Side-chain replacements in a minibinder against YedF

A surface that mixes acidic, neutral polar and hydrophobic groups poses a particular chemical problem: a binder must cover the nonpolar patches while supplying partners for the polar groups it takes away from water. The site considered here, on the sulfurtransferase-like selenium metabolism protein YedF from Eubacteriales Family XIII. Incertae Sedis, is such a surface. A 94-residue minibinder meets it mainly with a β-sheet.

Target sequence: MSETKKIAIMIAADVIGAGDEELGHNLMKSYIYSLTEADVKPETIMFLNKGVYLTTKNSPVLDLIKQLEADGVEILSCGACLDFYQLNDALEVGTVTNMYSNVEIMHEADNTIVIS

Starting binder sequence: SRERARRVYRRVEEILRSEGLTLRSIYLEARERGGKYRVYPSLVYEVDGEVREELERIVFDSVEEVKRFFNLMEKKAKKYGVKIFLSDTGVFNQ

Predicted structure:
Amino acid sequence: MSETKKIAIMIAADVIGAGDEELGHNLMKSYIYSLTEADVKPETIMFLNKGVYLTTKNSPVLDLIKQLEADGVEILSCGACLDFYQLNDALEVGTVTNMYSNVEIMHEADNTIVIS
Amino acid sequence: SRERARRVYRRVEEILRSEGLTLRSIYLEARERGGKYRVYPSLVYEVDGEVREELERIVFDSVEEVKRFFNLMEKKAKKYGVKIFLSDTGVFNQ
Repeated sequence: MSETKKIAIMIAADVIGAGDEELGHNLMKSYIYSLTEADVKPETIMFLNKGVYLTTKNSPVLDLIKQLEADGVEILSCGACLDFYQLNDALEVGTVTNMYSNVEIMHEADNTIVIS
Repeated sequence: SRERARRVYRRVEEILRSEGLTLRSIYLEARERGGKYRVYPSLVYEVDGEVREELERIVFDSVEEVKRFFNLMEKKAKKYGVKIFLSDTGVFNQ
């Protein structure tokens, strides 16, 4: 059997790129949508900092992330980040993680992608 | 493993009893790896308006040890009204 490539993605913001905020939010939505359509899925997506706004109540991409989870992608959100932004009770997809676990996931992956 | 678990538990007690420290939340994540069970406690607390996080990694040989640690931490959190969040990643479903 050919080796399955492990892809880990870290999303550390609720936008893609420094610049226009509205465009940045739309690019993030396009990115998440494109992931749902990709032939190759990441094994894990870790959400940190403002990225935790994407996995919590009222997120415009919540249904897309739920679709990724249903397709076998592990969805993880930083616990300390959820606490900082007062989103502890608002997590709607995936489970809680921390930086120790994140480092191990990233170091075990074949490819790590950071969106910040 | 048991030593690290005791250290985390004692640290929670230290924070709860310290003037000027406020324990905000506890996060416990468990993952099975290679027949061992890793637990990643995160203690989130406040010092003079500044949020801090203390992290640990604990290795247990059995699910029963993980459950006991989770139960002890939940009991302590409940007693002091501290929010606690658990992610067992399926470890408890065997």

All structures and statements about binding below come from computation, with no experimental measurement behind them. Each mutant is made from, and compared with, the working design, meaning the best binder so far. Replaced residues always belong to the binder.

The first mutant has aspartate in place of Glu29, leucine in place of Arg31 and tyrosine in place of Arg57. Glu29 hydrogen-bonds to the target's Thr97 and Ser101, while the arginines form salt bridges with its Glu74 and Glu104, respectively. Predicted affinity is far lower, and the complex cannot be modelled reliably. Removing basic partners from an acidic surface is a plausible cause, although the replacements cannot be separated here.

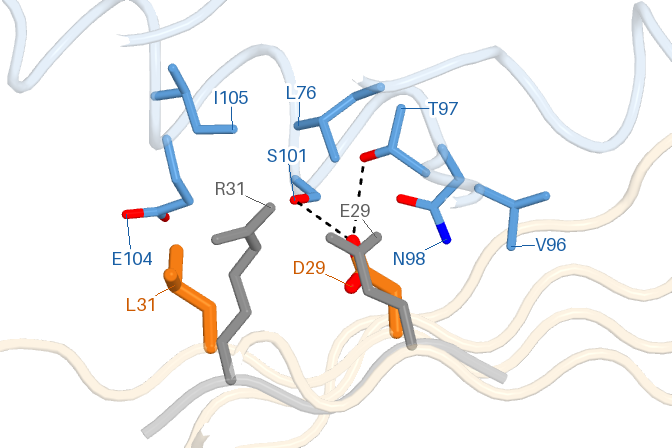
Aspartate at 29 and leucine at 31 near target residues including Thr97, Ser101 and Ile105, with old side chains gray, new ones orange and target residues blue. These views use one predicted model apiece and draw its polar contacts as dashes; the text follows the consensus of the predictions, so the two can differ.

Aspartate in place of Glu29 is next tested alone, shortening the side chain that reaches the target's Thr97 and Ser101. The mutant ranks about the same. Aspartate keeps the bond to Ser101 and exchanges Thr97 for Asn98, which suggests that the preceding loss owes more to the arginine replacements.

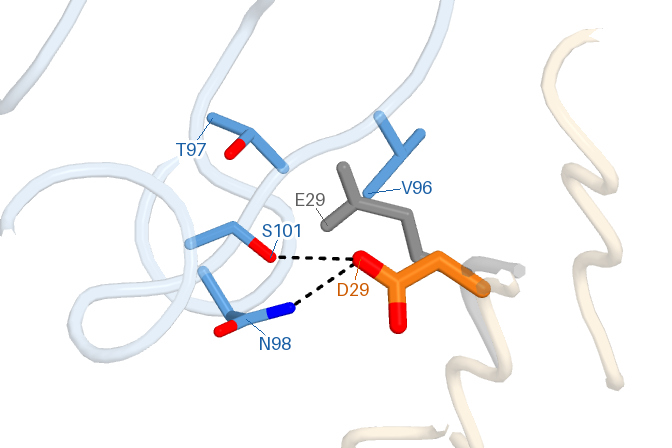
Aspartate in place of Glu29, with target Val96, Thr97, Asn98 and Ser101.

On the third strand, Glu53 rests against the target's Ala80. Glutamine in its place leaves predicted affinity essentially unchanged. The amide packs on the same alanine, so the charge appears dispensable.

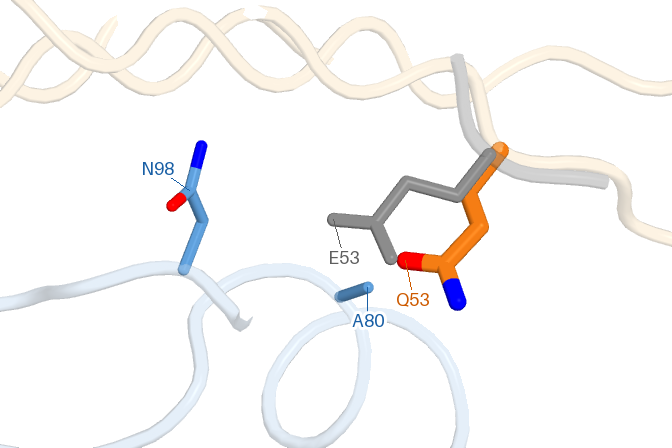
Glutamine in place of Glu53, with target Ala80 and Asn98.

Another mutant combines glutamine in place of Glu29, alanine in place of Pro41 and serine in place of Thr89. Beside the glutamate's bonds to target Thr97 and Ser101, the proline and threonine only graze target Asn98 and Glu74, respectively. The combination is predicted to improve binding and becomes the working design. Gln29 packs on Thr97 and hydrogen-bonds to Asn98, Ser101 and the backbone of Val96, while Ala41 and Ser89 make little or no contact. An amide can donate to a backbone carbonyl, as a carboxylate cannot, but no mutant isolates this as the cause.

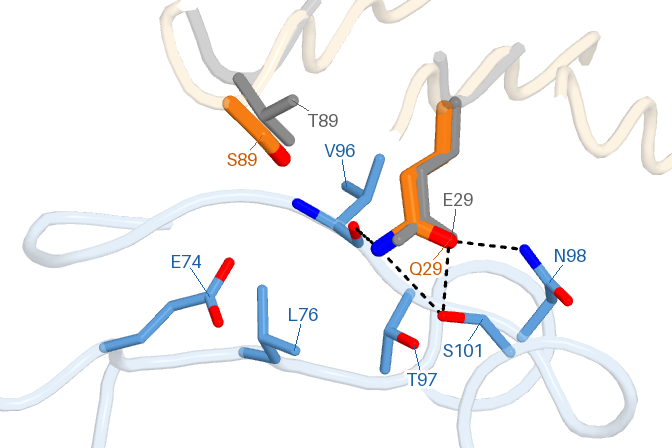
Glutamine at 29 and serine at 89, with target residues including Glu74, Val96, Thr97 and Ser101.

Histidine in place of Arg38 and isoleucine in place of Tyr40 are then joined by glutamine in place of Glu53, the contact with target Ala80. Arg38 pairs with target Glu104, and Tyr40 hydrogen-bonds to that glutamate while lying across Asn98, Tyr100 and Ser101. This mutant ranks far worse, with no dependable docked structure. Since Gln53 was tolerated earlier, suspicion falls on the lost charge at 38, the lost ring at 40, or both.

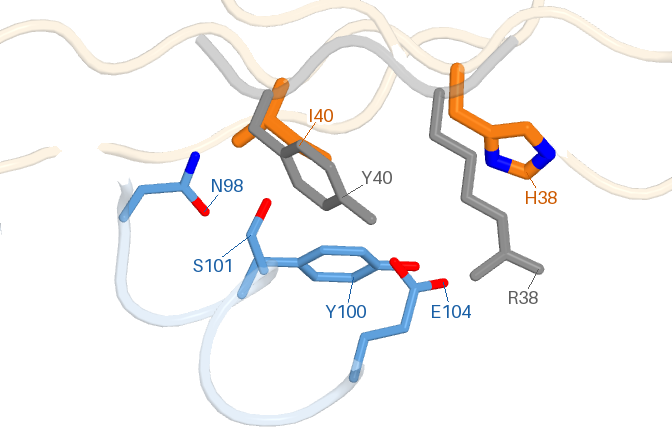
Histidine at 38 and isoleucine at 40, with target Asn98, Tyr100, Ser101 and Glu104.

Valine in place of Ser87 alters a fourth-strand residue that touches and hydrogen-bonds to the target's Thr95. It is predicted to impair binding. Valine keeps the contact but cannot form the bond, and the binder's Tyr27, Gln29 and Arg31 each lose some packing. The small hydroxyl probably helps seat the sheet.

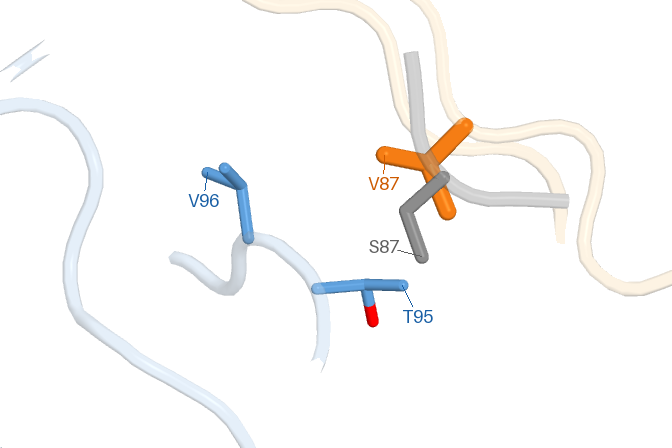
Valine in place of Ser87, with target Thr95 and Val96.

With asparagine in place of Glu53, the neighbour of target Ala80, predicted affinity is lower. Asparagine still touches the alanine, although the binder's Leu55 loses contact with target Met99. Given the glutamine result, length may matter more than charge here.

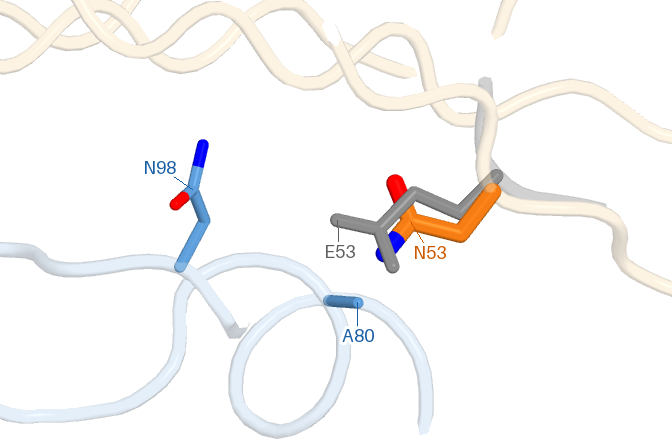
Asparagine in place of Glu53, with target Ala80 and Asn98.

Phe85 lies against the target's Asn88. A mutant with lysine in its place is predicted to bind about as well, and the phenylalanine stays. The lysine packs on target Val96 while the binder's Ser25 and Lys83 pick up Asn88, apparently compensating for the ring.

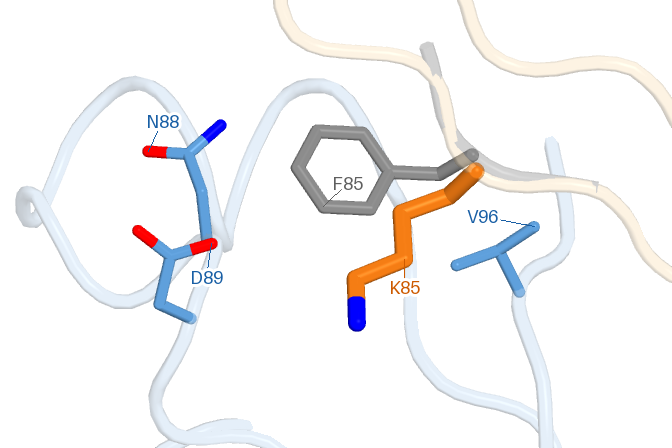
Lysine in place of Phe85, with target Asn88, Asp89 and Val96.

Tyrosine in place of Arg31 changes a residue that pairs with target Glu74 and now also packs on Ile105. Predicted affinity is far lower, and no trustworthy binding arrangement emerges. Together with the earlier leucine-containing mutant, this suggests a need for a flexible, positively charged side chain.

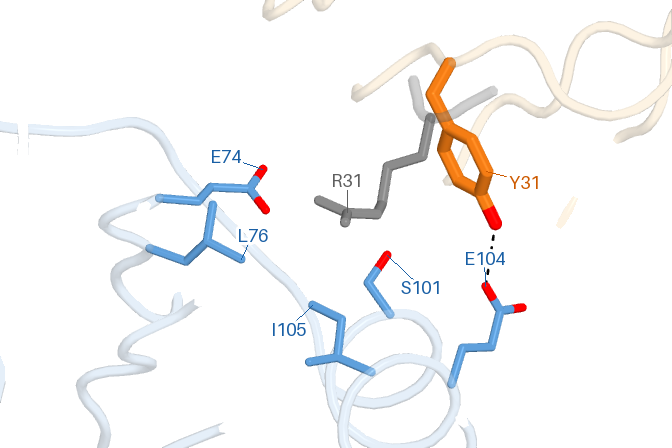
Tyrosine in place of Arg31, with target residues including Glu74 and Ile105.

Leu55 covers the target's Asn98, Met99 and Tyr100. With asparagine in its place, the binder is predicted to bind far worse. Of those contacts only Tyr100 remains, and a new bond from binder Ser42 to Asn98 evidently does not compensate. A small polar amide seems a poor cover for this largely hydrophobic patch.

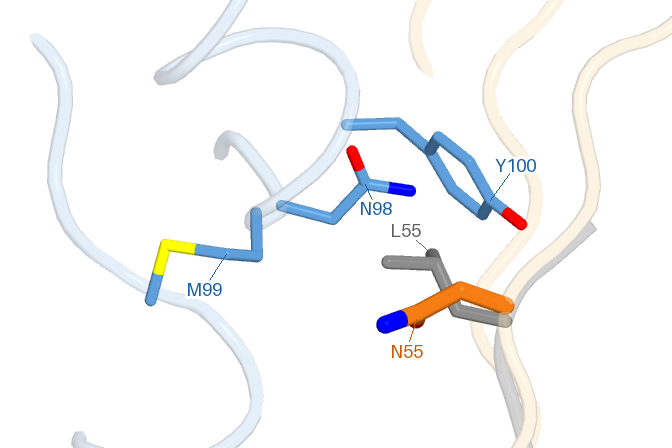
Asparagine in place of Leu55, with target Asn98, Met99 and Tyr100.

Tryptophan in place of Val51 enlarges a residue that scarcely reaches the target's Asp83. The mutant ranks better and is adopted as the working design. Trp51 packs on target Ala80 and Phe84 and hydrogen-bonds to Asp83. The indole probably suits this helix because it offers a broad nonpolar face and an NH donor together.

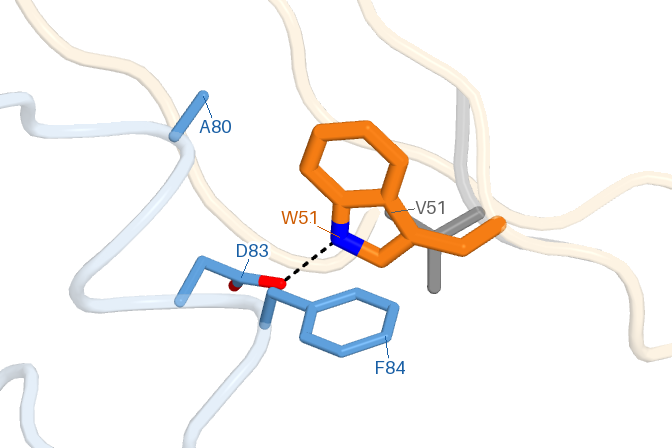
Tryptophan in place of Val51, with target Ala80, Asp83 and Phe84.

Arg24 engages the same target Asp83 through packing, a salt bridge and a bond to its backbone. Asparagine in its place makes no appreciable difference to predicted affinity, and the arginine is kept. Asn24 hardly touches the aspartate, but the binder gains contacts with target Asn88 and Asp89, which may offset the loss.

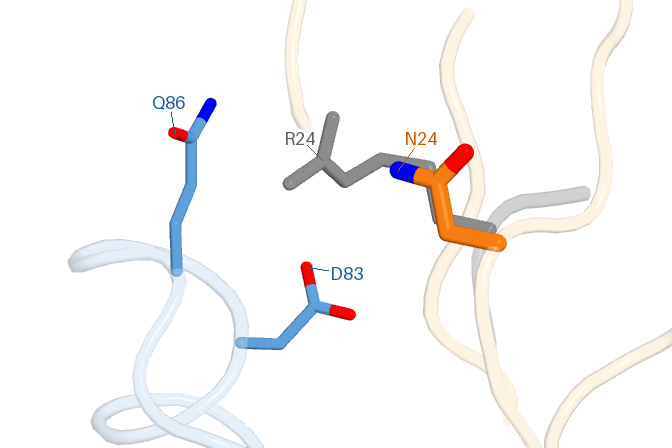
Asparagine in place of Arg24, with target Asp83 and Gln86.

The next mutant carries aspartate in place of Gln29, glutamine in place of Glu53 and lysine in place of Arg57. On the target, these residues contact the stretch from Val96 to Ser101, Ala80, and Tyr100 and Glu104, respectively. The set is predicted to impair binding severely. Asp29 loses the Val96 bond and Thr97 packing, Lys57 keeps Tyr100 but loses the Glu104 salt bridge, and binder Ser87 no longer bonds to Thr95. Gln53 retains its contact, so the shortened side chains at 29 and 57 are the likelier causes, in unknown proportion.

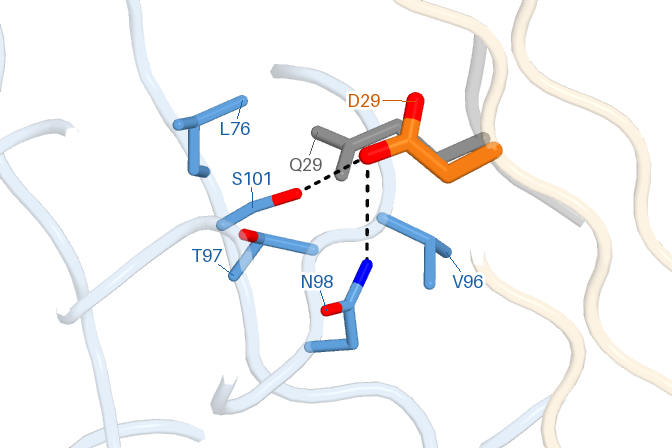
Aspartate in place of Gln29, with target residues including Val96, Thr97, Asn98 and Ser101.

Isoleucine in place of Glu56, which only brushes the target's Tyr100, leaves the ranking level and is not retained. The isoleucine is just as remote, so its hydrophobicity probably has nothing to act on.

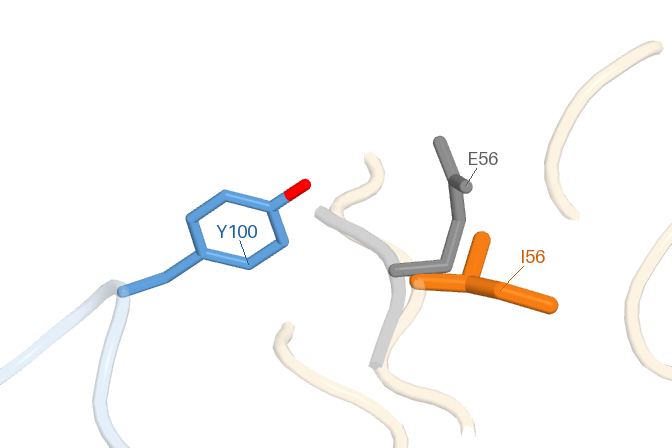
Isoleucine in place of Glu56, with target Tyr100.

Glutamine in place of Arg38, isoleucine in place of Val44 and tryptophan in place of Phe85 are introduced together. The original residues respectively pair with target Glu104, pack on Ala80 and Asp83, and rest on Asn88. This mutant is predicted to bind worse. Ile44 and Trp85 preserve their predecessors' contacts, whereas Gln38 has no lasting partner. The missing salt bridge is the simplest explanation, though the added bulk could also contribute.

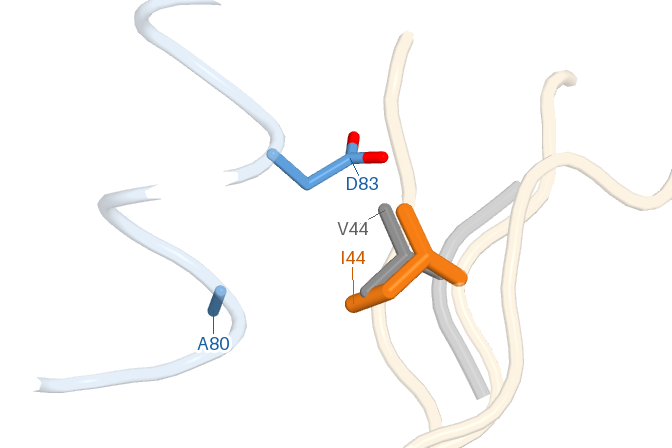
Isoleucine in place of Val44, with target Ala80 and Asp83.

Arg33 forms a salt bridge with the target's Glu108 but also lies near its positively charged Lys6. Asparagine in its place ranks about equally and is not carried forward. It hydrogen-bonds to Glu108, perhaps giving up attraction and repulsion in similar measure.

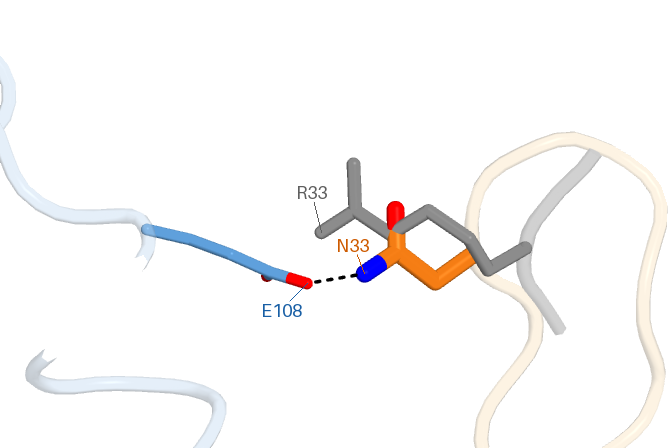
Asparagine in place of Arg33, with target Glu108.

Methionine in place of Leu55 revisits the contact with target Asn98, Met99 and Tyr100. Predicted affinity is higher, and this becomes the working design. Met55 covers the same residues, while the binder's Ser42 and Ala41 backbone gain bonds to Asn98 and Gln29 shifts a bond from Asn98 to Thr97. A flexible, unbranched chain may fit the patch more closely while retaining the hydrophobicity that asparagine lacks.

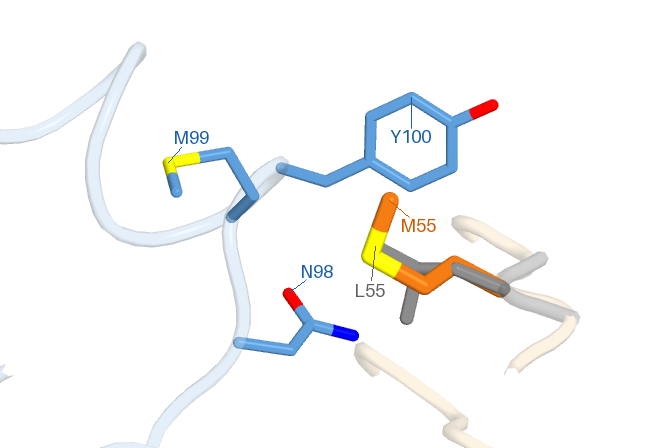
Methionine in place of Leu55, with target Asn98, Met99 and Tyr100.

Tyr27 packs on the target's Gly79, Asp83 and Val96, and hydrogen-bonds to Asn88 and the Gly79 backbone. Histidine in its place ranks worse. Only the Gly79 contacts survive, suggesting that the smaller ring cannot span the site.

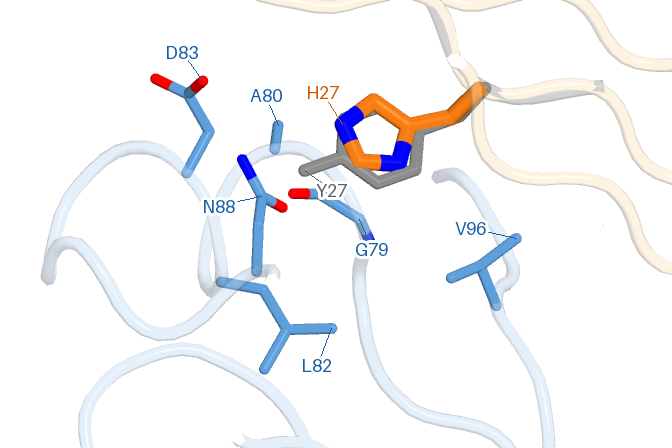
Histidine in place of Tyr27, with target residues including Gly79, Asp83, Asn88 and Val96.

Aspartate in place of Glu56 shortens a side chain at the margin of target Asn98 and Tyr100. Predicted binding is little altered, and the glutamate remains. Aspartate is equally peripheral, consistent with the indifference to isoleucine.

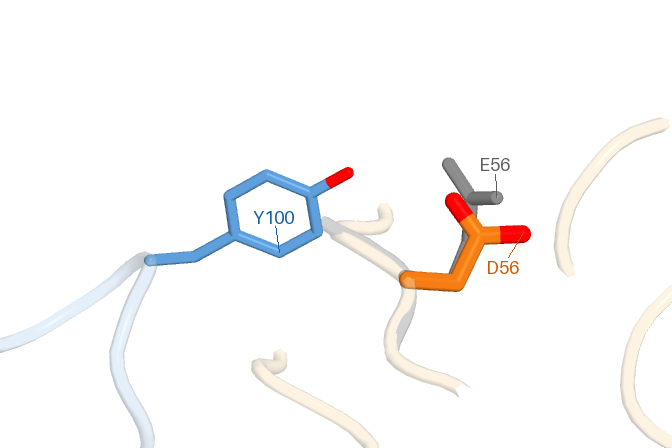
Aspartate in place of Glu56, with target Tyr100.

The best design overall is therefore the Met55 mutant, which also carries Gln29, Ala41, Trp51 and Ser89. It ranks far better than the starting binder, and its interface is predicted with confidence.

Final binder sequence: SRERARRVYRRVEEILRSEGLTLRSIYLQARERGGKYRVYASLVYEVDGEWREEMERIVFDSVEEVKRFFNLMEKKAKKYGVKIFLSDSGVFNQ

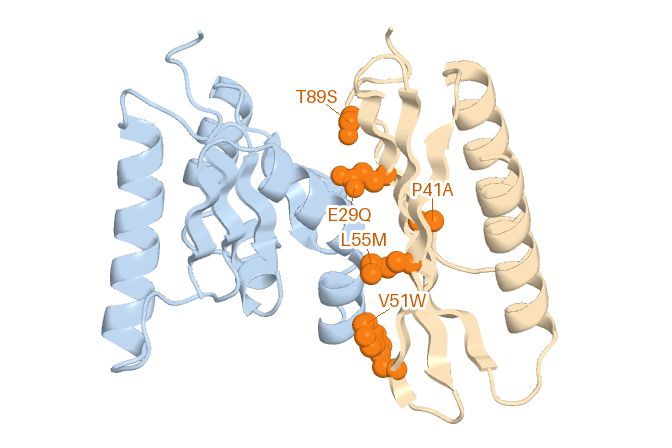
The final complex, with the target pale blue, the binder pale orange and side chains that differ from the start as orange spheres.

The predictions favor a binder that meets this target's acidic residues with long basic side chains: arginine at 31 for Glu74 and, on evidence from combined replacements, at 38 and 57 for Glu104. They favor large aromatics able to hydrogen-bond, with tyrosine at 27 over target Gly79, tryptophan at 51 beside Ala80, Asp83 and Phe84, and probably tyrosine at 40 against Tyr100 and Glu104. Position 55 needs a hydrophobic chain, preferably methionine, over target Met99 and Tyr100. A small hydroxyl suits position 87 opposite target Thr95, and glutamine appears to suit position 29 beside Val96 and Thr97.

Binder positions 24, 33, 56 and 85 tolerate the single replacements tried. What the predictions advise against is asparagine at 53 or 55, a smaller ring at 27, loss of the hydroxyl at 87, and trading the arginines that face target Glu74 and Glu104 for neutral side chains.